# Side-chain swaps in an antibody Fv against a Bacillota polyketide cyclase/dehydrase

The target was a polyketide cyclase/dehydrase and lipid transport protein from Bacillota.

Target sequence: MASANRKEVFHSDMETVWEAVTSLEDYAWRSDLDRIEILEPENSGSAGAKSPIHTGMKFREYTKDGFATTFTITAYEPMERYEFDMENENMQGHWIGTFEKITAGARADFTENVKAKKFWMKPFVGIYLRNQQKQYMEDLRKKLEG

Starting Fv, with each chain numbered sequentially: VH: QVQLQQSGPELVRPGASVKMSCKASGYTKAFYFDHWVKQRPGQALEWIGMIFVKVEKPTLNQKFRGKATLNVDKSSNTAYMQLSSLTSEDSAVYYCARQEDTIFYWGQGTTLTVSS VL: DIQMTQSPASLSASVGETVTITCRASENIGNSLTWYQQKQGKSPQLLVYNAKNLFEGVPSRFSGSGSGTQFSLKINSLQPEDFGGYFCQHLDGYSVTFGGGTKLEVK

Co-folded model of the target and the binder:
């Protein structure tokens, strides 16, 4: 099990920070992503309507280098808390984001726990996780403040 | 399927350094490792080390610490190995191999001859 | 570190015979063992991965078996193209270890 945590203050209002982090449609700011695919069962019970973000919802991220990871939302509390599980062929994990409105903008506290599913990945999962989180936070800051 | 093309044969003097390349083409999964392997004539293969290309992190066999240096250029999809302080014991065929999951795809080998 | 002991070092056989080559690991390695063929002067060619899985395009006369510390490569009904070198490989997250090799020669 490898873990990463980053706490950051953004000089943007909370709604803007929340939407940047949680949007499944506006993700071009993610330098590593090619696309997001929302995974809905046939006849999800919402005829002709968009599926708002909710617990149990699944989506898949495809990176520009062709890697796919499936995510399941496990908590969604607007502008307070967002959690999901993630899984691909090499690793599985859980991500927790908490948000606090402050005078200067918003404080975000992101924690991710990941373990390798493949024995040959075990020595590398920690390094990979830290590099991925660093890239994510750099992209997010650029989106929000650059 | 990934294909690996290694640089050509090298003939060098003792004490010199040499840098070999291994260019990958074709489809590659997102998570892969580039390995280097030594094989002296008539002998078994000997693992030199690997590099986790996503984060450019090398891992060396302890025997080759101080002898081999591994690098990658992700933009050209090329791995490099430098061998330093060459002796006749370094004369061998050197293979690169790309690991995807548990499967290795091998290059054709680079022959190094260290001669006075 | 894990050691891989391959036997025999050399083996003579005739076309049509069945042969078995073994690798023994110094500790339990699960199914993390790969078999290769290597012709003289050529790069290794994958035969079996994860101890038992035949690689695409490899003839069905090749089979791998075993787990833990004892592994075997079996070649049924040898063909002329099967003579050459064979070796096993163990992969873990820290290193790669090769068996000493087996030279399969025509009798």
């Amino acid at each position: 099990m490898a873990s990463a945590n980053r706490k950051e203050v953004f000089h943007s209002d909370m709604e803007t920070v929340w939407e940047a982090v949680t949007s499944l449609e506006d993700y071009a700011w993610r330098s590593d992503l090619d696309r997001i695919e929302i995974l809905e069962p046939e006849n999800s019970g919402s005829a002709g309507a968009k599926s708002p973000i909710h617990t149990g919802m699944k989506f898949r991220e495809y990176t520009k280098d062709g890697f796919a990871t499936t995510f399941t939302i496990t908590a969604y509390e607007p502008m307070e808390r967002y959690e999901f599980d993630m899984e691909n062929e090499n690793m599985q994990g859980h991500w927790i984001g908490t948000f606090e409105k402050i005078t200067a903008g918003a404080r975000a506290d992101f924690t991710e726990n990941v373990k390798a599913k493949k024995f040959w990945m075990k020595p590398f999962v920690g390094i990979y996780l830290r590099n991925q989180q660093k890239q994510y936070m750099e992209d997010l800051r650029k989106k929000l403040e650059g | 399927q990934v294909q690996l093309q290694q640089s050509g044969p090298e003939l060098v003097r003792p004490g010199a350094s040499v840098k070999m390349s291994c260019k990958a083409s074709g489809y590659t999964k997102a998570f892969y490792f580039d390995h280097w392997v030594k094989q002296r004539p008539g002998q078994a293969l000997e693992w030199i080390g690997m590099i986790f290309v996503k984060v450019e992190k090398p891992t060396l066999n302890q025997k080759f610490r101080g002898k081999a240096t591994l690098n990658v250029d992700k933009s050209s999809n090329t791995a490099y190995m430098q061998l330093s302080s060459l002796t006749s014991e370094d004369s061998a065929v050197y293979y690169c191999a790309r690991q995807e999951d548990t499967i290795f795809y091998w290059g054709q080998g680079t022959t190094l001859t260290v001669s006075s | 570190d894990i050691q891989m002991t391959q036997s025999p070092a050399s083996l003579s056989a005739s076309v049509g015979e069945t042969v078995t080559i073994t690798c023994r690991a110094s500790e339990n390695i699960g199914n993390s063992l790969t078999w290769y063929q290597q012709k003289q002067g050529k790069s290794p060619q994958l035969l079996v991965y994860n101890a038992k899985n035949l690689f695409e395009g490899v003839p069905s006369r090749f089979s791998g078996s075993g787990s833990g510390t004892q592994f075997s490569l079996k070649i049924n009904s040898l063909q002329p193209e099967d003579f050459g070198g064979y070796f096993c490989q163990h992969l873990d997250g820290y290193s790669v270890t090769f068996g000493g090799g087996t030279k399969l020669e025509v009798k």

All structures and binding outcomes here were computed, and none was checked by experiment.

## Heavy-chain p.Val55Gln / light-chain p.Ser32Leu

The first mutant combined heavy-chain p.Val55Gln with light-chain p.Ser32Leu and was predicted to bind far worse than the starting design. Heavy-chain Val55, in CDR-H2, had rested against target Ile127 and Asn131, while light-chain Ser32, in CDR-L1, had touched target Phe119. The mutant could not be placed reliably on the target, and this pair alone could not show which swap did the damage. The starting design remained the current lead.

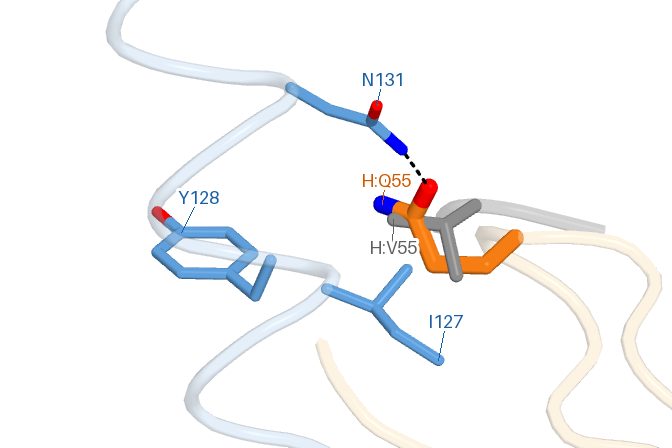
Heavy-chain p.Val55Gln is shown with the old side chain in gray, the new one in orange, and target Ile127, Tyr128 and Asn131 in blue. Each close-up shows one of several predicted models, with close polar atoms joined by dashes; the text follows the consensus of the predictions, so the two can differ.

## Heavy-chain p.Phe31Glu

Predicted binding was sharply reduced by heavy-chain p.Phe31Glu. This CDR-H1 phenylalanine had nestled among target Phe67, Asn90, Met91, Met121 and Tyr128, and with glutamate no dependable complex emerged. Burying a carboxylate among mostly aromatic and sulfur-containing side chains strips away its water without supplying a countercharge, which probably explained the loss. The swap was dropped.

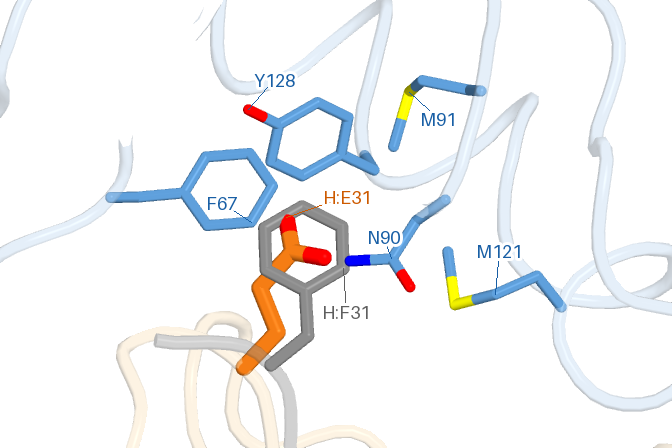
Heavy-chain p.Phe31Glu is overlaid on the earlier design's pose, beside target Phe67, Asn90, Met91, Met121 and Tyr128.

## Heavy-chain p.Lys57Arg

With heavy-chain p.Lys57Arg, predicted binding was essentially unchanged. Lysine and arginine at this CDR-H2 position both leaned on target Ile127. Each carries a positive charge at the end of a hydrocarbon stem, and that shared stem may have been all the isoleucine needed. The current lead kept its lysine.

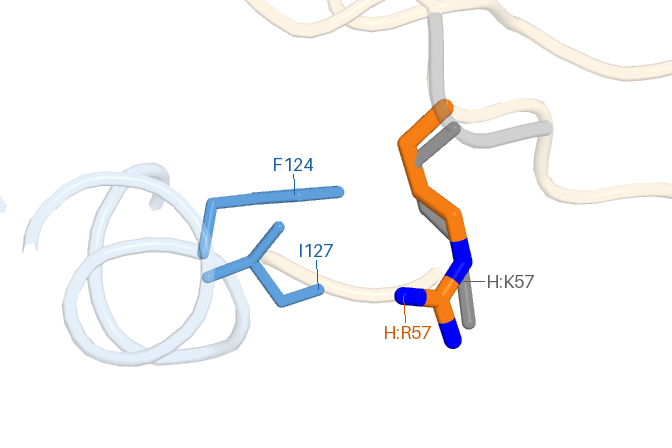
Heavy-chain p.Lys57Arg appears with target Phe124 and Ile127.

## Light-chain p.Gly30Lys

The light-chain p.Gly30Lys mutant was predicted to bind better. Neither glycine nor lysine at this CDR-L1 position made a lasting contact with the target, so the contacts did not explain the gain. Replacing glycine can limit a loop's flexibility, and lysine adds positive charge, but either explanation was conjecture. This mutant became the current lead.

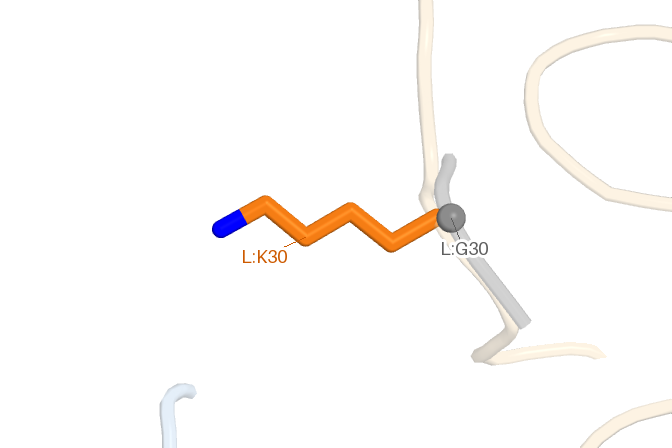
Light-chain p.Gly30Lys is shown with no target residue near enough to be drawn.

## Heavy-chain p.Asp101Leu

Heavy-chain p.Asp101Leu greatly reduced predicted binding. In the current lead, this CDR-H3 aspartate formed a salt bridge with target Lys118, and it both hydrogen-bonded to target Trp120 and lay against it. Leucine has a similar branched outline, but its side chain can make neither polar interaction. That loss plausibly accounted for the lack of a trustworthy binding pose, and the aspartate stayed.

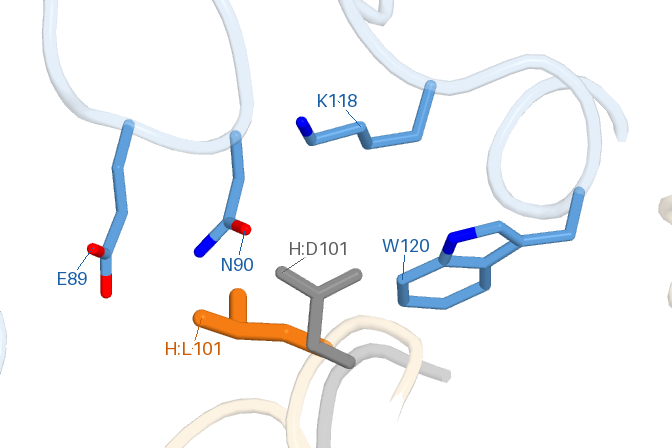
Heavy-chain p.Asp101Leu is drawn with target Glu89, Asn90, Lys118 and Trp120.

## Heavy-chain p.Val55Gln

Made alone on the current lead, heavy-chain p.Val55Gln gave a mutant predicted to bind far worse. Valine had met Ile127 and Asn131 on a target helix, whereas the glutamine mutant found no convincing placement. The site seemed to suit a compact nonpolar group better than a longer, flexible amide. This swap was discarded. It could by itself have accounted for the first mutant's result, which left the effect of light-chain p.Ser32Leu unknown.

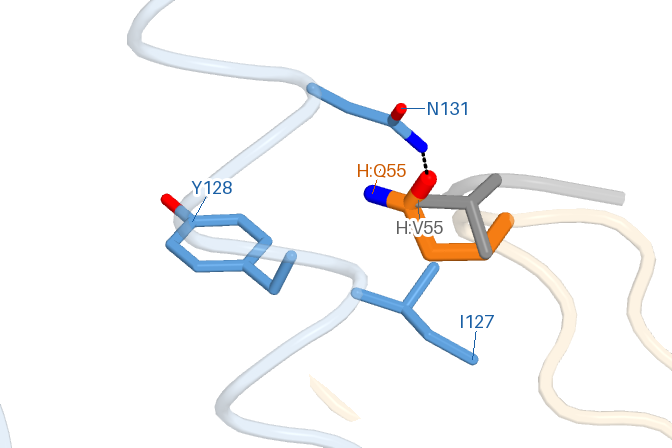
Heavy-chain p.Val55Gln is shown beside target Ile127, Tyr128 and Asn131.

## Heavy-chain p.Asp101Lys

A large reduction in predicted binding followed heavy-chain p.Asp101Lys. The aspartate's links to target Lys118 and Trp120 gave way to a complex too uncertain to interpret. Lysine would bring a positive charge toward target Lys118, and its protonated amine cannot accept a hydrogen bond. Since neutral leucine had also fared badly, losing the aspartate was probably enough even without repulsion. The current lead stood.

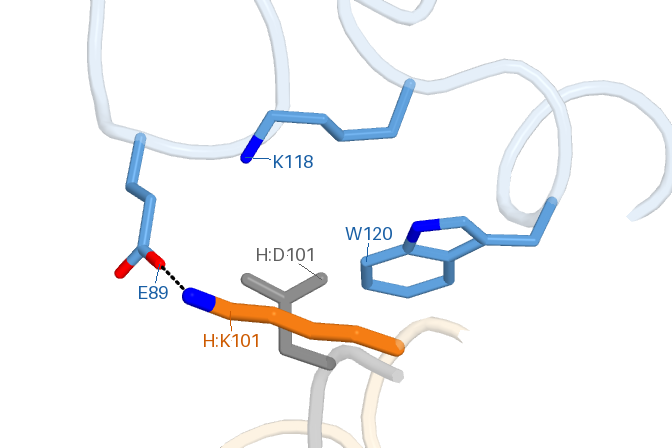
Heavy-chain p.Asp101Lys appears with target Glu89, Lys118 and Trp120.

## Heavy-chain p.Asp101Pro

The mutant carrying heavy-chain p.Asp101Pro was predicted to bind far worse and was set aside. It had no reliable bound arrangement. Proline offered no charged or polar side-chain partner to target Lys118 or Trp120, and its ring may also have distorted CDR-H3. Three chemically different replacements had now given the same result, pointing to the aspartate's carboxylate as the likely requirement.

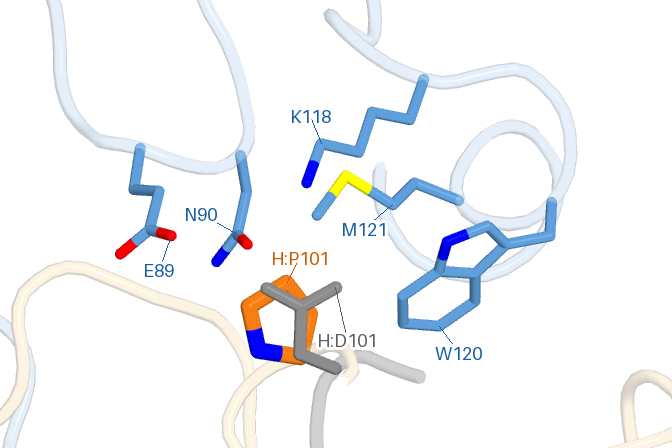
Heavy-chain p.Asp101Pro is drawn with target Glu89, Asn90, Lys118, Trp120 and Met121.

## Light-chain p.Ser32Arg

Predicted binding was greatly improved by light-chain p.Ser32Arg. Like serine, arginine contacted target Phe119. Its long stem and flat, charged guanidinium group offer an aromatic ring more surface and the possibility of a cation–π interaction, although that explanation was an inference from chemistry.

Elsewhere, heavy-chain Lys57 gained contact with target Phe124 and heavy-chain Val55 lost contact with target Asn131, suggesting that the Fv had settled a little differently. The mutant became the current lead, carrying both light-chain Lys30 and Arg32.

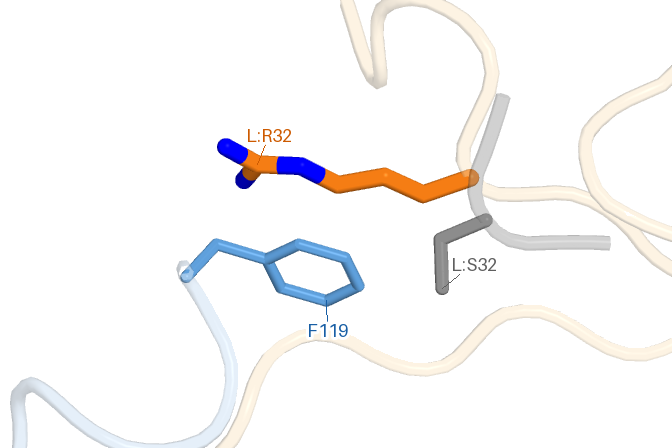
Light-chain p.Ser32Arg is shown next to target Phe119.

## Heavy-chain p.Ala30Phe / light-chain p.Leu91Met

Pairing heavy-chain p.Ala30Phe with light-chain p.Leu91Met left predicted binding about the same. In CDR-H1, alanine had touched target Phe67, and phenylalanine also reached target Thr63 and Tyr128. In CDR-L3, methionine kept leucine's contact with target Phe119 and added target Trp120.

However, heavy-chain Phe31 lost target Phe67, so the neighboring rings may have competed for the same surface. Touching more of the target brought no net benefit here, and neither swap was kept.

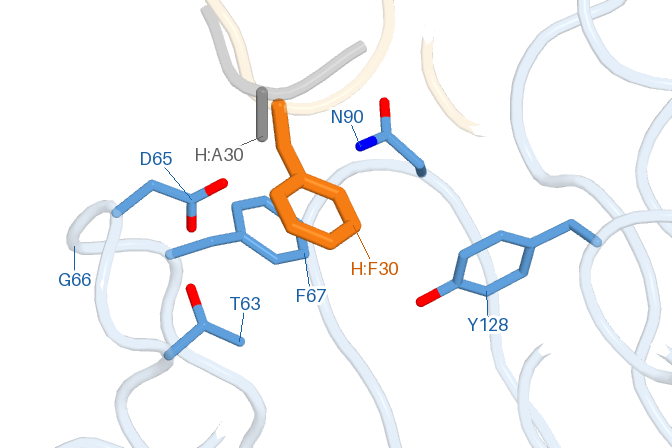
Heavy-chain p.Ala30Phe appears with target Thr63, Asp65, Gly66, Phe67, Asn90 and Tyr128.

## Heavy-chain p.Phe31Leu/p.Lys57His

Together, heavy-chain p.Phe31Leu/p.Lys57His improved predicted binding. In the current lead, heavy-chain Phe31 had contacted target Phe67, Asn90, Met91, Trp120, Met121 and Tyr128. Of these, leucine retained Asn90, Met121 and Tyr128. Histidine lay against target Phe124 and Ile127, just as lysine had.

Nearby, heavy-chain Phe52 gained target Tyr128, and heavy-chain Val55 recovered target Asn131. A smaller but still hydrophobic residue at heavy-chain position 31 may have let CDR-H2 sit more snugly, or the histidine may have done so. Neither swap was tested alone, so the credit belonged to the pair, and both passed into the current lead.

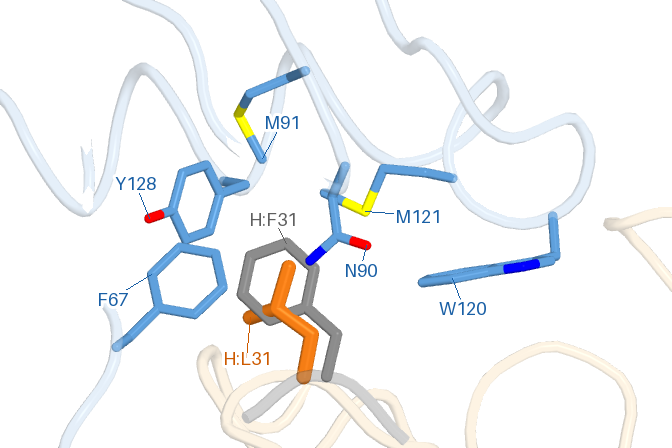
Heavy-chain p.Phe31Leu is drawn among target Phe67, Asn90, Met91, Trp120, Met121 and Tyr128.

## Heavy-chain p.Phe52Ile

After heavy-chain p.Phe52Ile, the Fv was predicted to bind far worse. The CDR-H2 phenylalanine had spanned target Met121, Phe124 and Tyr128, while isoleucine met target Pro123 and Phe124.

The changes spread beyond that site. Heavy-chain Leu31 traded target Asn90 for Trp120 and Phe124, and heavy-chain Lys54 gained a hydrogen bond to the backbone of target Asp65. Heavy-chain Ala30 lost target Phe67, and heavy-chain Phe33 lost target Phe124. The broad, flat ring apparently supported the surrounding fit in a way that a branched hydrocarbon could not, and the phenylalanine was retained.

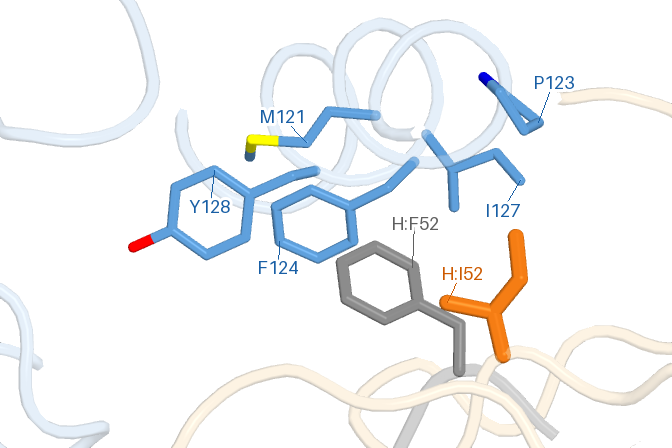
Heavy-chain p.Phe52Ile is shown with target Met121, Pro123, Phe124, Ile127 and Tyr128.

## Heavy-chain p.Lys29Leu / light-chain p.Leu91Gln

Predicted binding was reduced when heavy-chain p.Lys29Leu was combined with light-chain p.Leu91Gln. The CDR-H1 lysine had only grazed target Glu89, and its replacement made no persistent contact. The light-chain glutamine still touched target Phe119, as leucine had. Meanwhile, heavy-chain Leu31 gained target Trp120, and light-chain Arg32 came close to the positively charged target Lys122.

That like-charge approach, a polar amide against an aromatic ring, or the removal of a positive charge near target Glu89 could each have contributed. The two swaps could not be judged separately, and both were dropped.

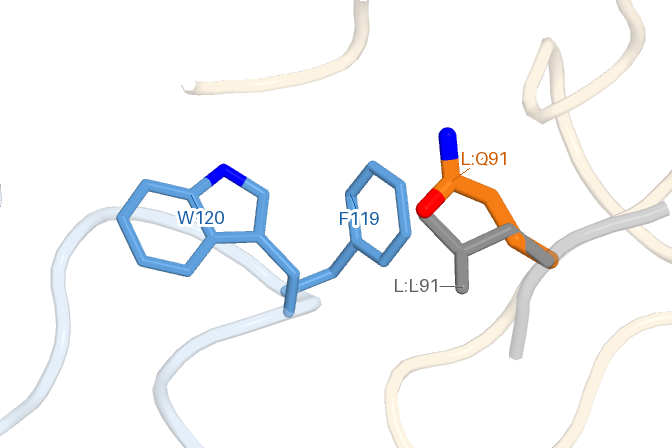
Light-chain p.Leu91Gln appears beside target Phe119 and Trp120.

## Light-chain p.Asp92Asn

Light-chain p.Asp92Asn made no appreciable difference to predicted binding. Both residues merely brushed target Phe119 from CDR-L3. Asparagine removes aspartate's charge while preserving its shape, so that charge seemed to matter little at this marginal contact. The current lead was left as it was.

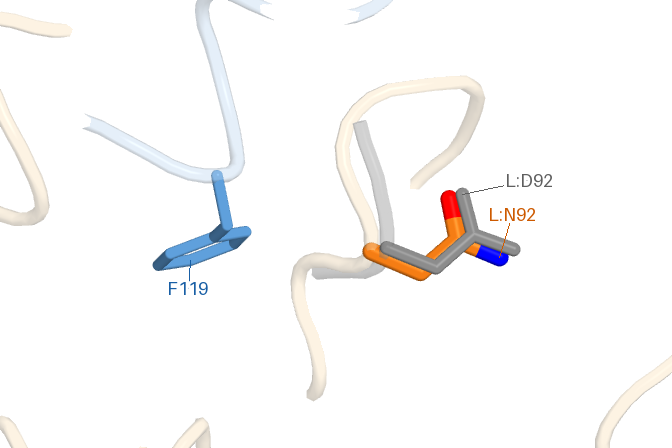
Light-chain p.Asp92Asn is drawn with target Phe119.

## Heavy-chain p.Leu31Val / light-chain p.Tyr94Arg

The mutant with heavy-chain p.Leu31Val and light-chain p.Tyr94Arg was predicted to bind about as well as the current lead. Valine contacted target Phe67 and Trp120, where leucine had met target Asn90, Met121 and Tyr128. In CDR-L3, arginine preserved tyrosine's contact with target Pro123.

Heavy-chain Ala30 and Lys54 gained target Gly66 and Asp65, respectively, while heavy-chain Asp101 drew near the similarly charged target Glu89. The patch appeared able to accommodate another nonpolar side chain, though opposing effects of the swaps could have cancelled. Neither was carried forward.

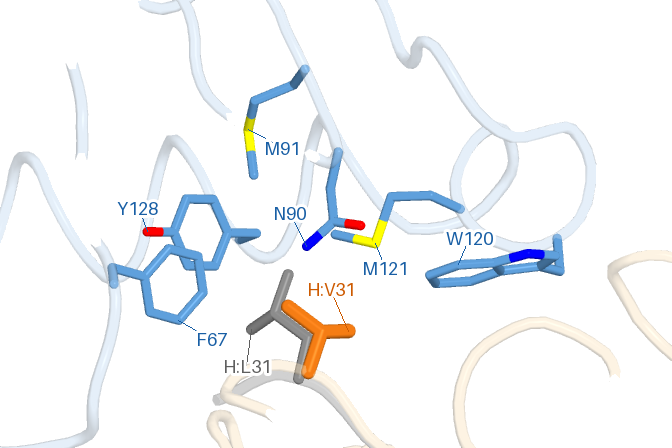
Heavy-chain p.Leu31Val is shown among target Phe67, Asn90, Met91, Trp120, Met121 and Tyr128.

## Heavy-chain p.His57Tyr

Predicted binding was effectively unchanged by heavy-chain p.His57Tyr. Both rings rested against target Phe124 and Ile127. Taken with the earlier exchange of lysine for arginine, this suggested a tolerant position where several sizeable side chains could cover the nonpolar surface. The current lead kept histidine.

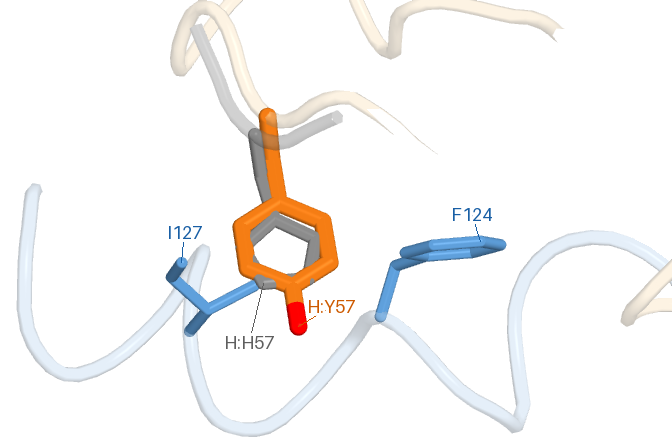
Heavy-chain p.His57Tyr appears with target Phe124 and Ile127.

## The design with heavy-chain p.Phe31Leu/p.Lys57His and light-chain p.Gly30Lys/p.Ser32Arg

The best design overall carried these four swaps. It was predicted to bind far better than the starting Fv, and its interface was modelled with confidence.

Final sequence: VH: QVQLQQSGPELVRPGASVKMSCKASGYTKALYFDHWVKQRPGQALEWIGMIFVKVEHPTLNQKFRGKATLNVDKSSNTAYMQLSSLTSEDSAVYYCARQEDTIFYWGQGTTLTVSS VL: DIQMTQSPASLSASVGETVTITCRASENIKNRLTWYQQKQGKSPQLLVYNAKNLFEGVPSRFSGSGSGTQFSLKINSLQPEDFGGYFCQHLDGYSVTFGGGTKLEVK

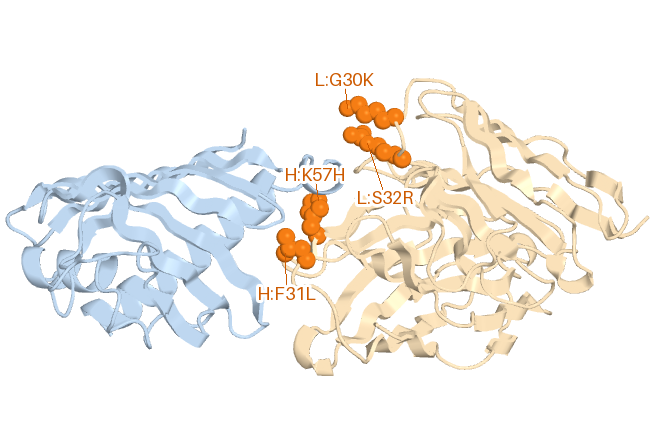
The whole final complex is shown with the target in pale blue, the binder in pale orange, and the side chains that differ from the start as orange spheres.

## What the predictions favored in a binder

The predictions favored nonpolar and aromatic cover for target Phe119, Trp120, Met121, Pro123, Phe124, Ile127 and Tyr128, together with a charged anchor. That anchor was heavy-chain Asp101, paired with target Lys118 and hydrogen-bonded to target Trp120. In CDR-H2, they favored the aromatic ring of heavy-chain Phe52 and the compact heavy-chain Val55. Heavy-chain Phe33, Met50, Lys54 and Thr102 also lined the final interface but were never varied.

On the light chain, arginine at position 32, against target Phe119, gave the largest predicted gain, and lysine at position 30 helped for reasons the contacts did not reveal. Heavy-chain position 31 suited hydrophobic side chains, with leucine favored in combination with histidine at the otherwise tolerant heavy-chain position 57.

The predictions argued against leucine, lysine or proline at heavy-chain position 101 and, on the same chain, against glutamate at 31, isoleucine at 52 and glutamine at 55. They also disfavored heavy-chain Leu29 combined with light-chain Gln91. A wider spread of contacts was not enough to improve predicted binding, which seemed to depend more on matching each side chain's shape and polarity to its patch of the target.